# Side-chain changes in a minibinder against a rhodanese domain-containing protein

The target was a rhodanese domain-containing protein from Oceanospirillum multiglobuliferum, possibly a single domain of it. The site consisted mainly of loops and helices and faced two helices of a 77-residue minibinder.

Target sequence: MSDQQLLSDESLFNHAGYRIKNYRAPVPSIAPYATTLSTAELQQAIKEDEVLLIDVLPTPFRAGKFIDTADHKNIPNSNWLPNTGKGVLDPFTSAYFAKKLHELTAGNRQHKLVFYCKTDCWMSWNACRRAAEEGYQNILWYSEGIDGWQKAGLPLVSAQSIQP

Starting binder: RKYTKEEQEKSKKMFERFLKKYLKKWKSGKMTRKEYERAARLQIRLDKIFFKLQGVENGDELIKEREKELEEILKKN

Backbone model:
């Protein structure tokens, strides 16, 4: 399916250009305003650069805390910011995303941010646009996500969410 | 609806930063000319779709400006 076809059903997006339905579906070759990385390119970026790895996969939120599910694993040294890849964020989640990115970058809008989720997952695609709208200027997208990392034989570790 | 001047400038800066990052990849040999052009045209298409969804009245004009900017870069390199 071409990139054009994947973007053609306007009902799947809101007026701000975020995906709001069917998050687990084939994704296009780029995310808004982001550089797409292969697994090899991500490995090189981790080795050579100070990059922040941001996992946006969802988890339940109860009583002011994210509930880290026992089976969720992600790329070593990731920052797991749950639920921040949804197309529409409630005010709490929107503020959480902005605050945690600010803290992680120490306010540096040029810091390299790598957003990922899973293969065929639109949530990291959304997060790229959201970060760009907030003024971050060095946005990288790892479109293959956890599945691509695992397929390459690379280690995953138990994930820990960053609490509010 | 009409984009404010501030919204137009922000959108344009976001696009220009994207082109600059991809140009650096092309110049460093990490991306071919063909891959650069494809990525740039896809971003222009995303902007066109987003302008349509947002109801931006001068969206077609803004897209033509971005296509022209891309053509200038391709011509110079």
């Amino acid at each position: 399916m071409s990139d054009q076809q994947l973007l053609s059903d306007e009902s799947l997006f809101n007026h701000a250009g975020y995906r709001i339905k069917n998050y687990r579906a084939p994704v296009p070759s780029i995310a808004p305003y982001a550089t797409t990385l292969s697994t090899a390119e991500l490995q090189q970026a981790i080795k050579e650069d100070e990059v922040l790895l941001i996992d946006v996969l969802p988890t339940p939120f109860r009583a002011g805390k994210f509930i880290d599910t026992a089976d969720h694993k992600n790329i070593p040294n990731s920052n797991w910011l749950p639920n921040t890849g949804k197309g529409v964020l409630d005010p709490f989640t929107s503020a959480y995303f902005a605050k945690k990115l600010h803290e992680l970058t120490a306010g540096n809008r040029q810091h390299k941010l790598v957003f990922y989720c899973k293969t065929d997952c639109w949530m990291s695609w959304n997060a790229c646009r959201r970060a760009a709208e907030e003024g971050y200027q060095n946005i990288l997208w790892y479109s293959e996500g956890i599945d691509g990392w695992q397929k390459a034989g690379l280690p995953l570790v138990s994930a820990q969410s960053i609490q509010p | 609806r009409k984009y404010t001047k501030e919204e137009q400038e922000k959108s344009k800066k976001m696009f220009e930063r994207f082109l600059k990052k991809y140009l650096k990849k092309w110049k460093s040999g990490k991306m071919t000319r063909k891959e650069y052009e494809r990525a740039a045209r896809l971003q222009i298409r995303l902007d066109k779709i987003f302008f349509k969804l947002q109801g931006v009245e001068n969206g077609d004009e803004l897209i033509k400006e971005r296509e022209k900017e891309l053509e200038e870069i391709l011509k110079k390199n």

All structures and effects on binding were computational predictions, not measurements. Each variant was made from, and compared with, the best design so far, termed the baseline.

## 1. M14F and D47I

Together, M14F and D47I likely disfavored complex formation strongly. In the baseline, M14 on helix 1 lay against target Y33, A132 and E133, while D47 on helix 2 hydrogen-bonded to the same tyrosine. The variant could not be placed reliably, and neither change could be blamed alone.

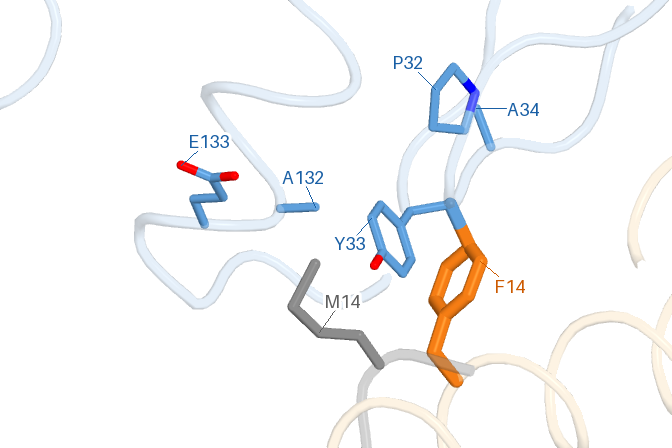
M14F near target Y33, A132 and E133, with the old side chain gray, the new one orange and target residues blue. Here and below, any dashes link polar atoms that lie close in one sampled model; the discussion ignores those that don't recur across predictions.

## 2. F18E

The binder with F18E was predicted to underperform the baseline. F18, on helix 1, had rested against target Y33, and the variant's binding mode was uncertain. A carboxylate was probably a poor substitute for a nonpolar ring beside the tyrosine.

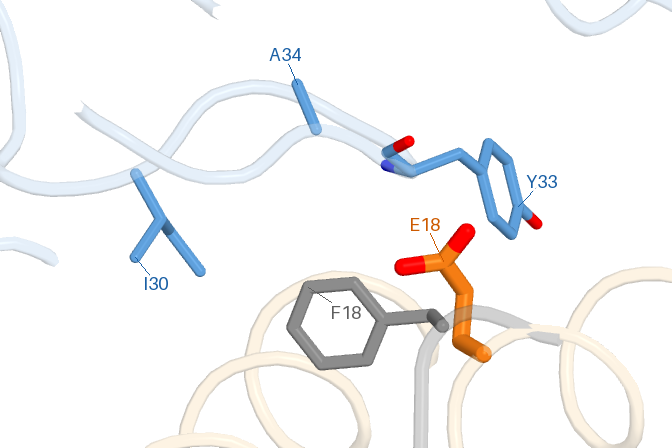
F18E with target I30, Y33 and A34.

## 3. Q43T

Upon the Q43T change, the complex was predicted to form far less readily. Q43, on helix 2, had both contacted target Y33 and hydrogen-bonded to its backbone. No dependable arrangement emerged, but threonine was plausibly too short to make that bond.

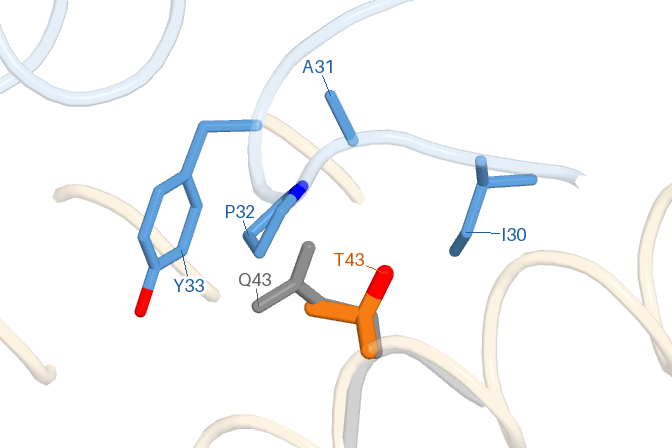
Q43T beside target I30, A31, P32 and Y33.

## 4. D47R

The computed assessment of D47R was a probable large loss in affinity. The change removed the aspartate that bonded to target Y33, and left the binder's position unresolved. A long, positive side chain may have been unwelcome near target R129.

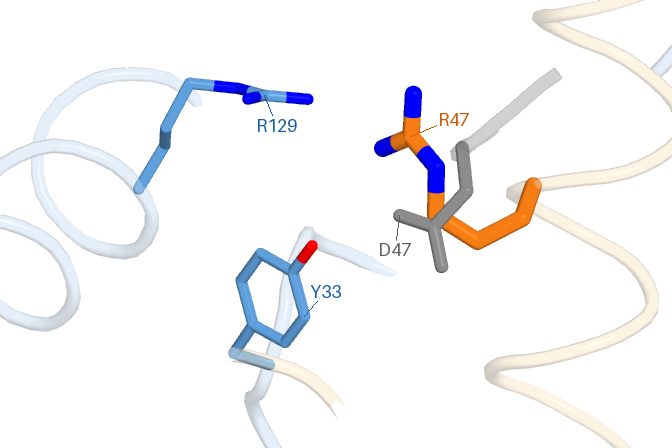
D47R with target Y33 and R129.

## 5. F15K and R38Y

The variant carrying F15K and R38Y was predicted to bind less tightly than the baseline. On helix 1, position 15 only grazed target Y33, before and after. On helix 2, R38 had brushed target S29, whereas Y38 hydrogen-bonded to target D3. The added bond apparently did not offset the cost of the pair.

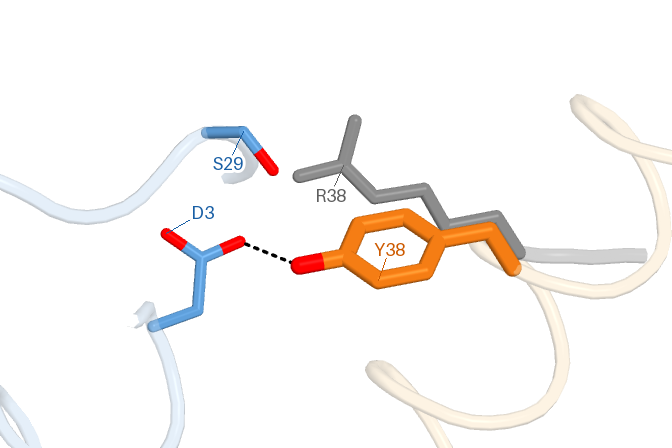
R38Y with target D3 and S29.

## 6. R45K

R45K likely left complex formation essentially unaffected, and was not retained. R45, on helix 2, had leaned on target Q4, while lysine made only marginal contact with target D3. This suggested that the Q4 contact mattered little, at least with the positive charge preserved.

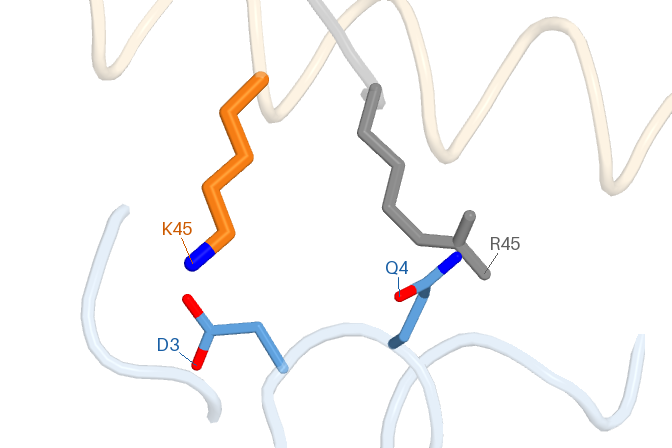
R45K near target D3 and Q4.

## 7. F15S

The binder with F15S was expected to underperform the baseline. No reliable placement was found, which the faint contact between binder F15 and target Y33 did not explain. Since the F15K-containing variant also fared worse, the ring may have supported the binder's own fold.

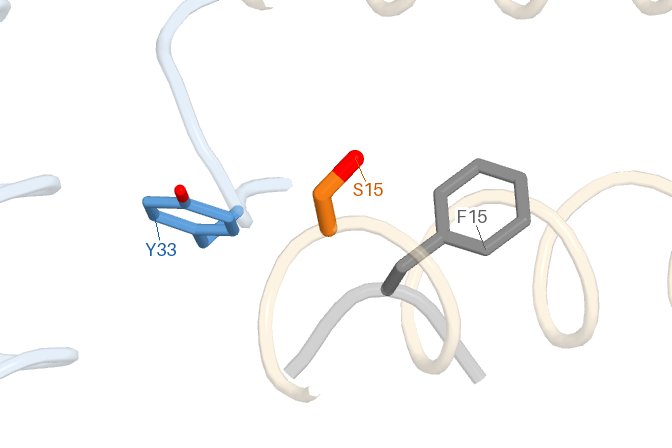
F15S beside target Y33.

## 8. Q43L

With Q43L, the modelled complex formed far less readily. Leucine could not supply glutamine's hydrogen bond to the backbone of target Y33, and the binding geometry became uncertain. Taken with Q43T, this suggested that the position required both reach and a polar tip.

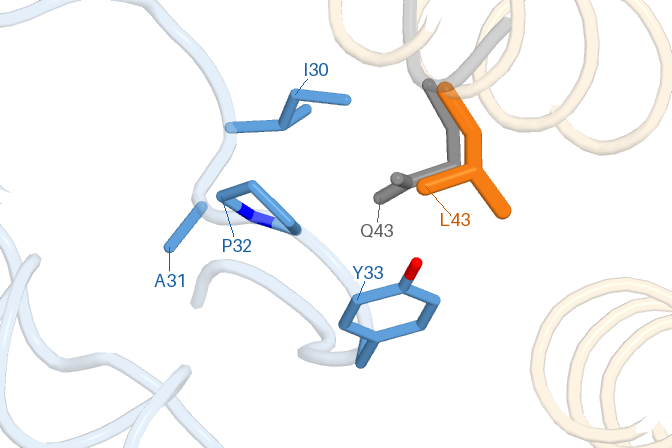
Q43L with target residues I30 through Y33.

## 9. F18Y and D47F

F18Y with D47F was assessed as a probable loss in predicted affinity. Y18 kept the contact with target Y33, and F47 lay against that residue instead of hydrogen-bonding to it. Binder Q43 gained a bond to the backbone of target A31 but lost its packing against Y33. The added bulk may have crowded the tyrosine, although neither change was isolated.

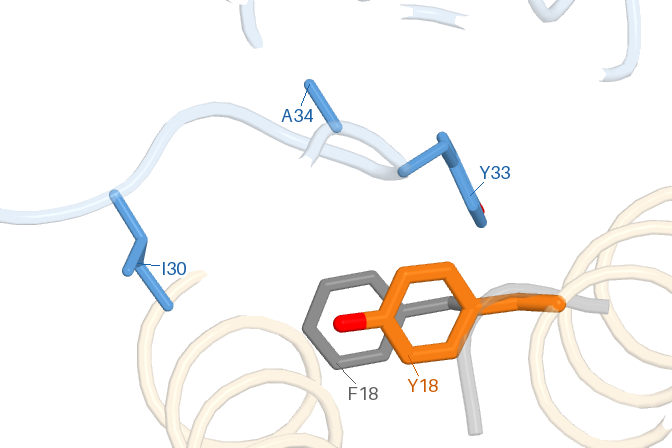
F18Y near target I30, Y33 and A34.

## 10. M14E

The M14E variant was predicted to bind much less tightly than the baseline. Methionine had nestled among target Y33, A132 and E133, whereas glutamate yielded no trustworthy arrangement. Lost nonpolar contact and repulsion from E133 were plausible causes.

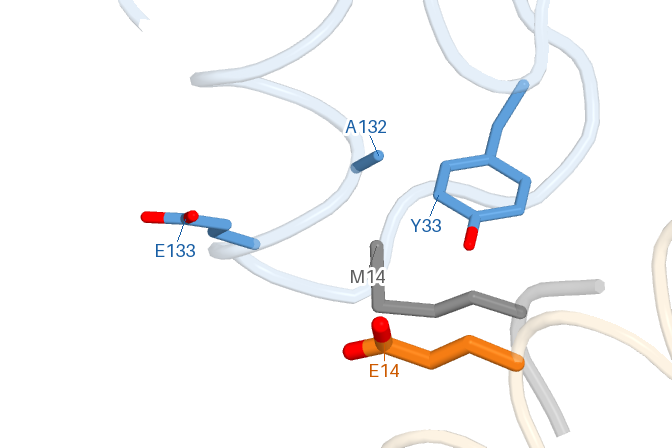
M14E with target Y33, A132 and E133.

## 11. R17Y and F50Y

R17Y with F50Y likely disfavored complex formation. On helix 1, Y17 kept arginine's contact with target Q137 and added hydrogen bonds to that residue's backbone and to target Q110. On helix 2, Y50 retained target G17 and R129 and gained A16, but lost P32 and W125. Binder Q54 also bonded to the backbone of target H15. The lost nonpolar contacts may have outweighed these polar gains, but the two changes could not be separated.

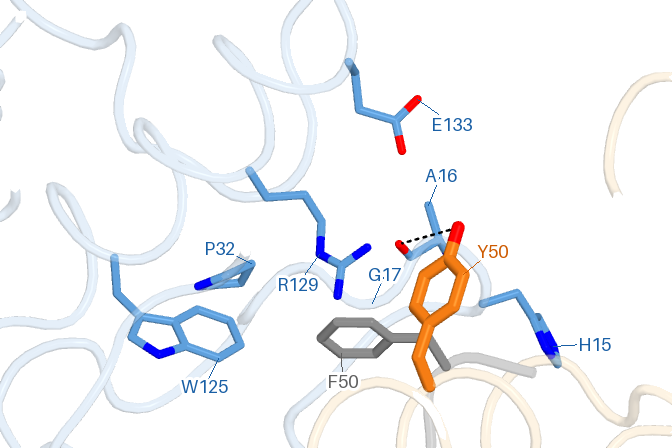
F50Y among target A16, G17, P32, W125 and R129.

## 12. F50L and Q54L

The binder with F50L and Q54L was predicted to outbind the baseline by a wide margin, and both changes were carried forward. L50 exchanged phenylalanine's contacts with target G17, P32, W125 and R129 for contact with target L7. One helical turn along, Q54 had only skimmed target H15, A16 and R129, whereas L54 settled against H15 and G17.

Elsewhere, binder R1 gained packing against target H15 and a hydrogen bond to its backbone, and binder K21 bonded to target Q110. Binder D47 lost its bond to target Y33, which was therefore apparently dispensable here. The leucines may have let helix 2 seat better, though neither could be credited individually.

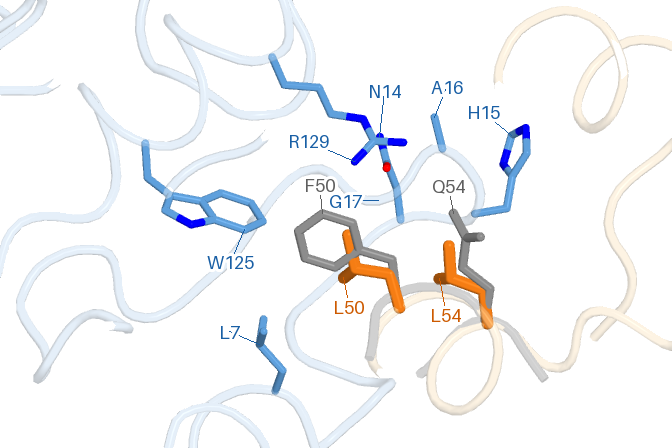
F50L and Q54L, with the old binder overlaid on the new pose, near target L7, H15, G17, W125 and R129.

## 13. L46I

Upon the L46I change, the complex was computed to form far less readily than with the new baseline. L46, on helix 2, had fitted against target I30, A31 and P32; isoleucine traded A31 for target W125. Binder R1 lost its bond to target H15, and binder K21 and L50 lost packing against target Q110 and L7, respectively. Branching nearer the backbone perhaps shifted the whole binder.

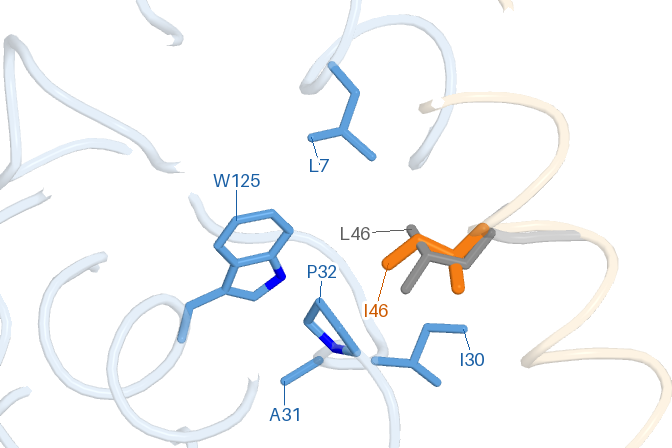
L46I with target L7, I30, A31, P32 and W125.

## 14. F15V and Q43M

The prediction for F15V with Q43M was a probable large drop in affinity. The variant lacked a well-defined binding mode. Methionine could not reproduce glutamine's bond to the backbone of target Y33, and valine removed the ring that had grazed that residue. Both losses echoed earlier variants, but their shares were unknown.

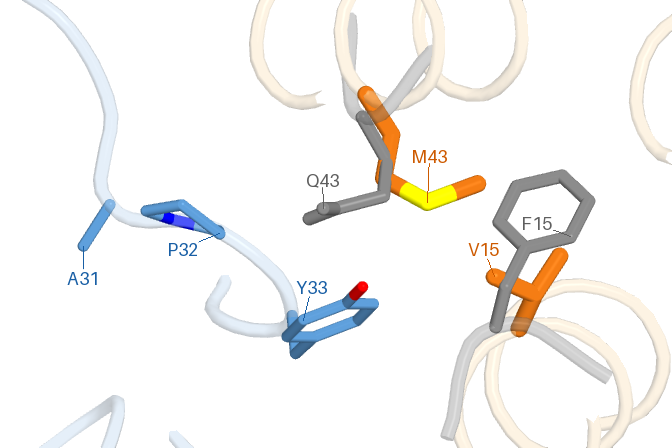
Q43M and F15V near target A31, P32 and Y33.

## 15. K21Q

The K21Q variant was predicted to bind more tightly than the baseline, and was retained. K21, on helix 1, had hydrogen-bonded to target Q110 and lain against Q110, Q137 and N138. Glutamine kept only the Q137 contact, so the contacts did not explain the gain.

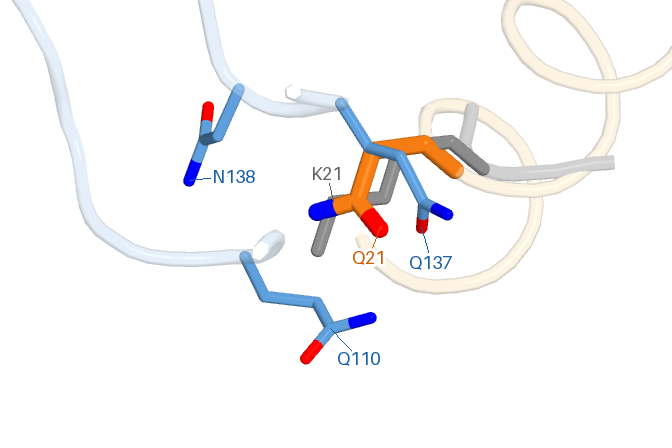
K21Q with target Q110, Q137 and N138.

## Final design and target preferences

The best design carried K21Q, F50L and Q54L. It was predicted to bind far better than the starting binder, with a confidently modelled interface.

Final binder: RKYTKEEQEKSKKMFERFLKQYLKKWKSGKMTRKEYERAARLQIRLDKILFKLLGVENGDELIKEREKELEEILKKN

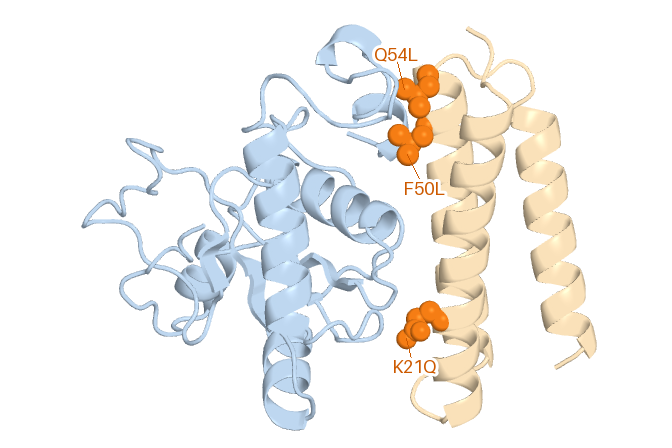
The final complex, with the target pale blue, the binder pale orange and the K21Q, F50L and Q54L side chains as orange spheres.

The predictions favored a binder that surrounded target Y33 with nonpolar methionine at position 14, phenylalanine at 18 and a glutamine at 43 that reached the target backbone. Along helix 2, they favored leucine at 46 against target I30 to P32, and paired leucines at 50 and 54 facing target L7, H15 and G17. Glutamine was preferred to lysine at binder position 21, phenylalanine was best kept at 15, and position 45 accepted arginine or lysine.

The predictions argued against glutamate at binder positions 14 or 18, arginine at 47, isoleucine at 46, and threonine or nonpolar residues at 43. Extra hydrogen bonds did not by themselves signal better predicted binding; side-chain shape and fit appeared to matter more.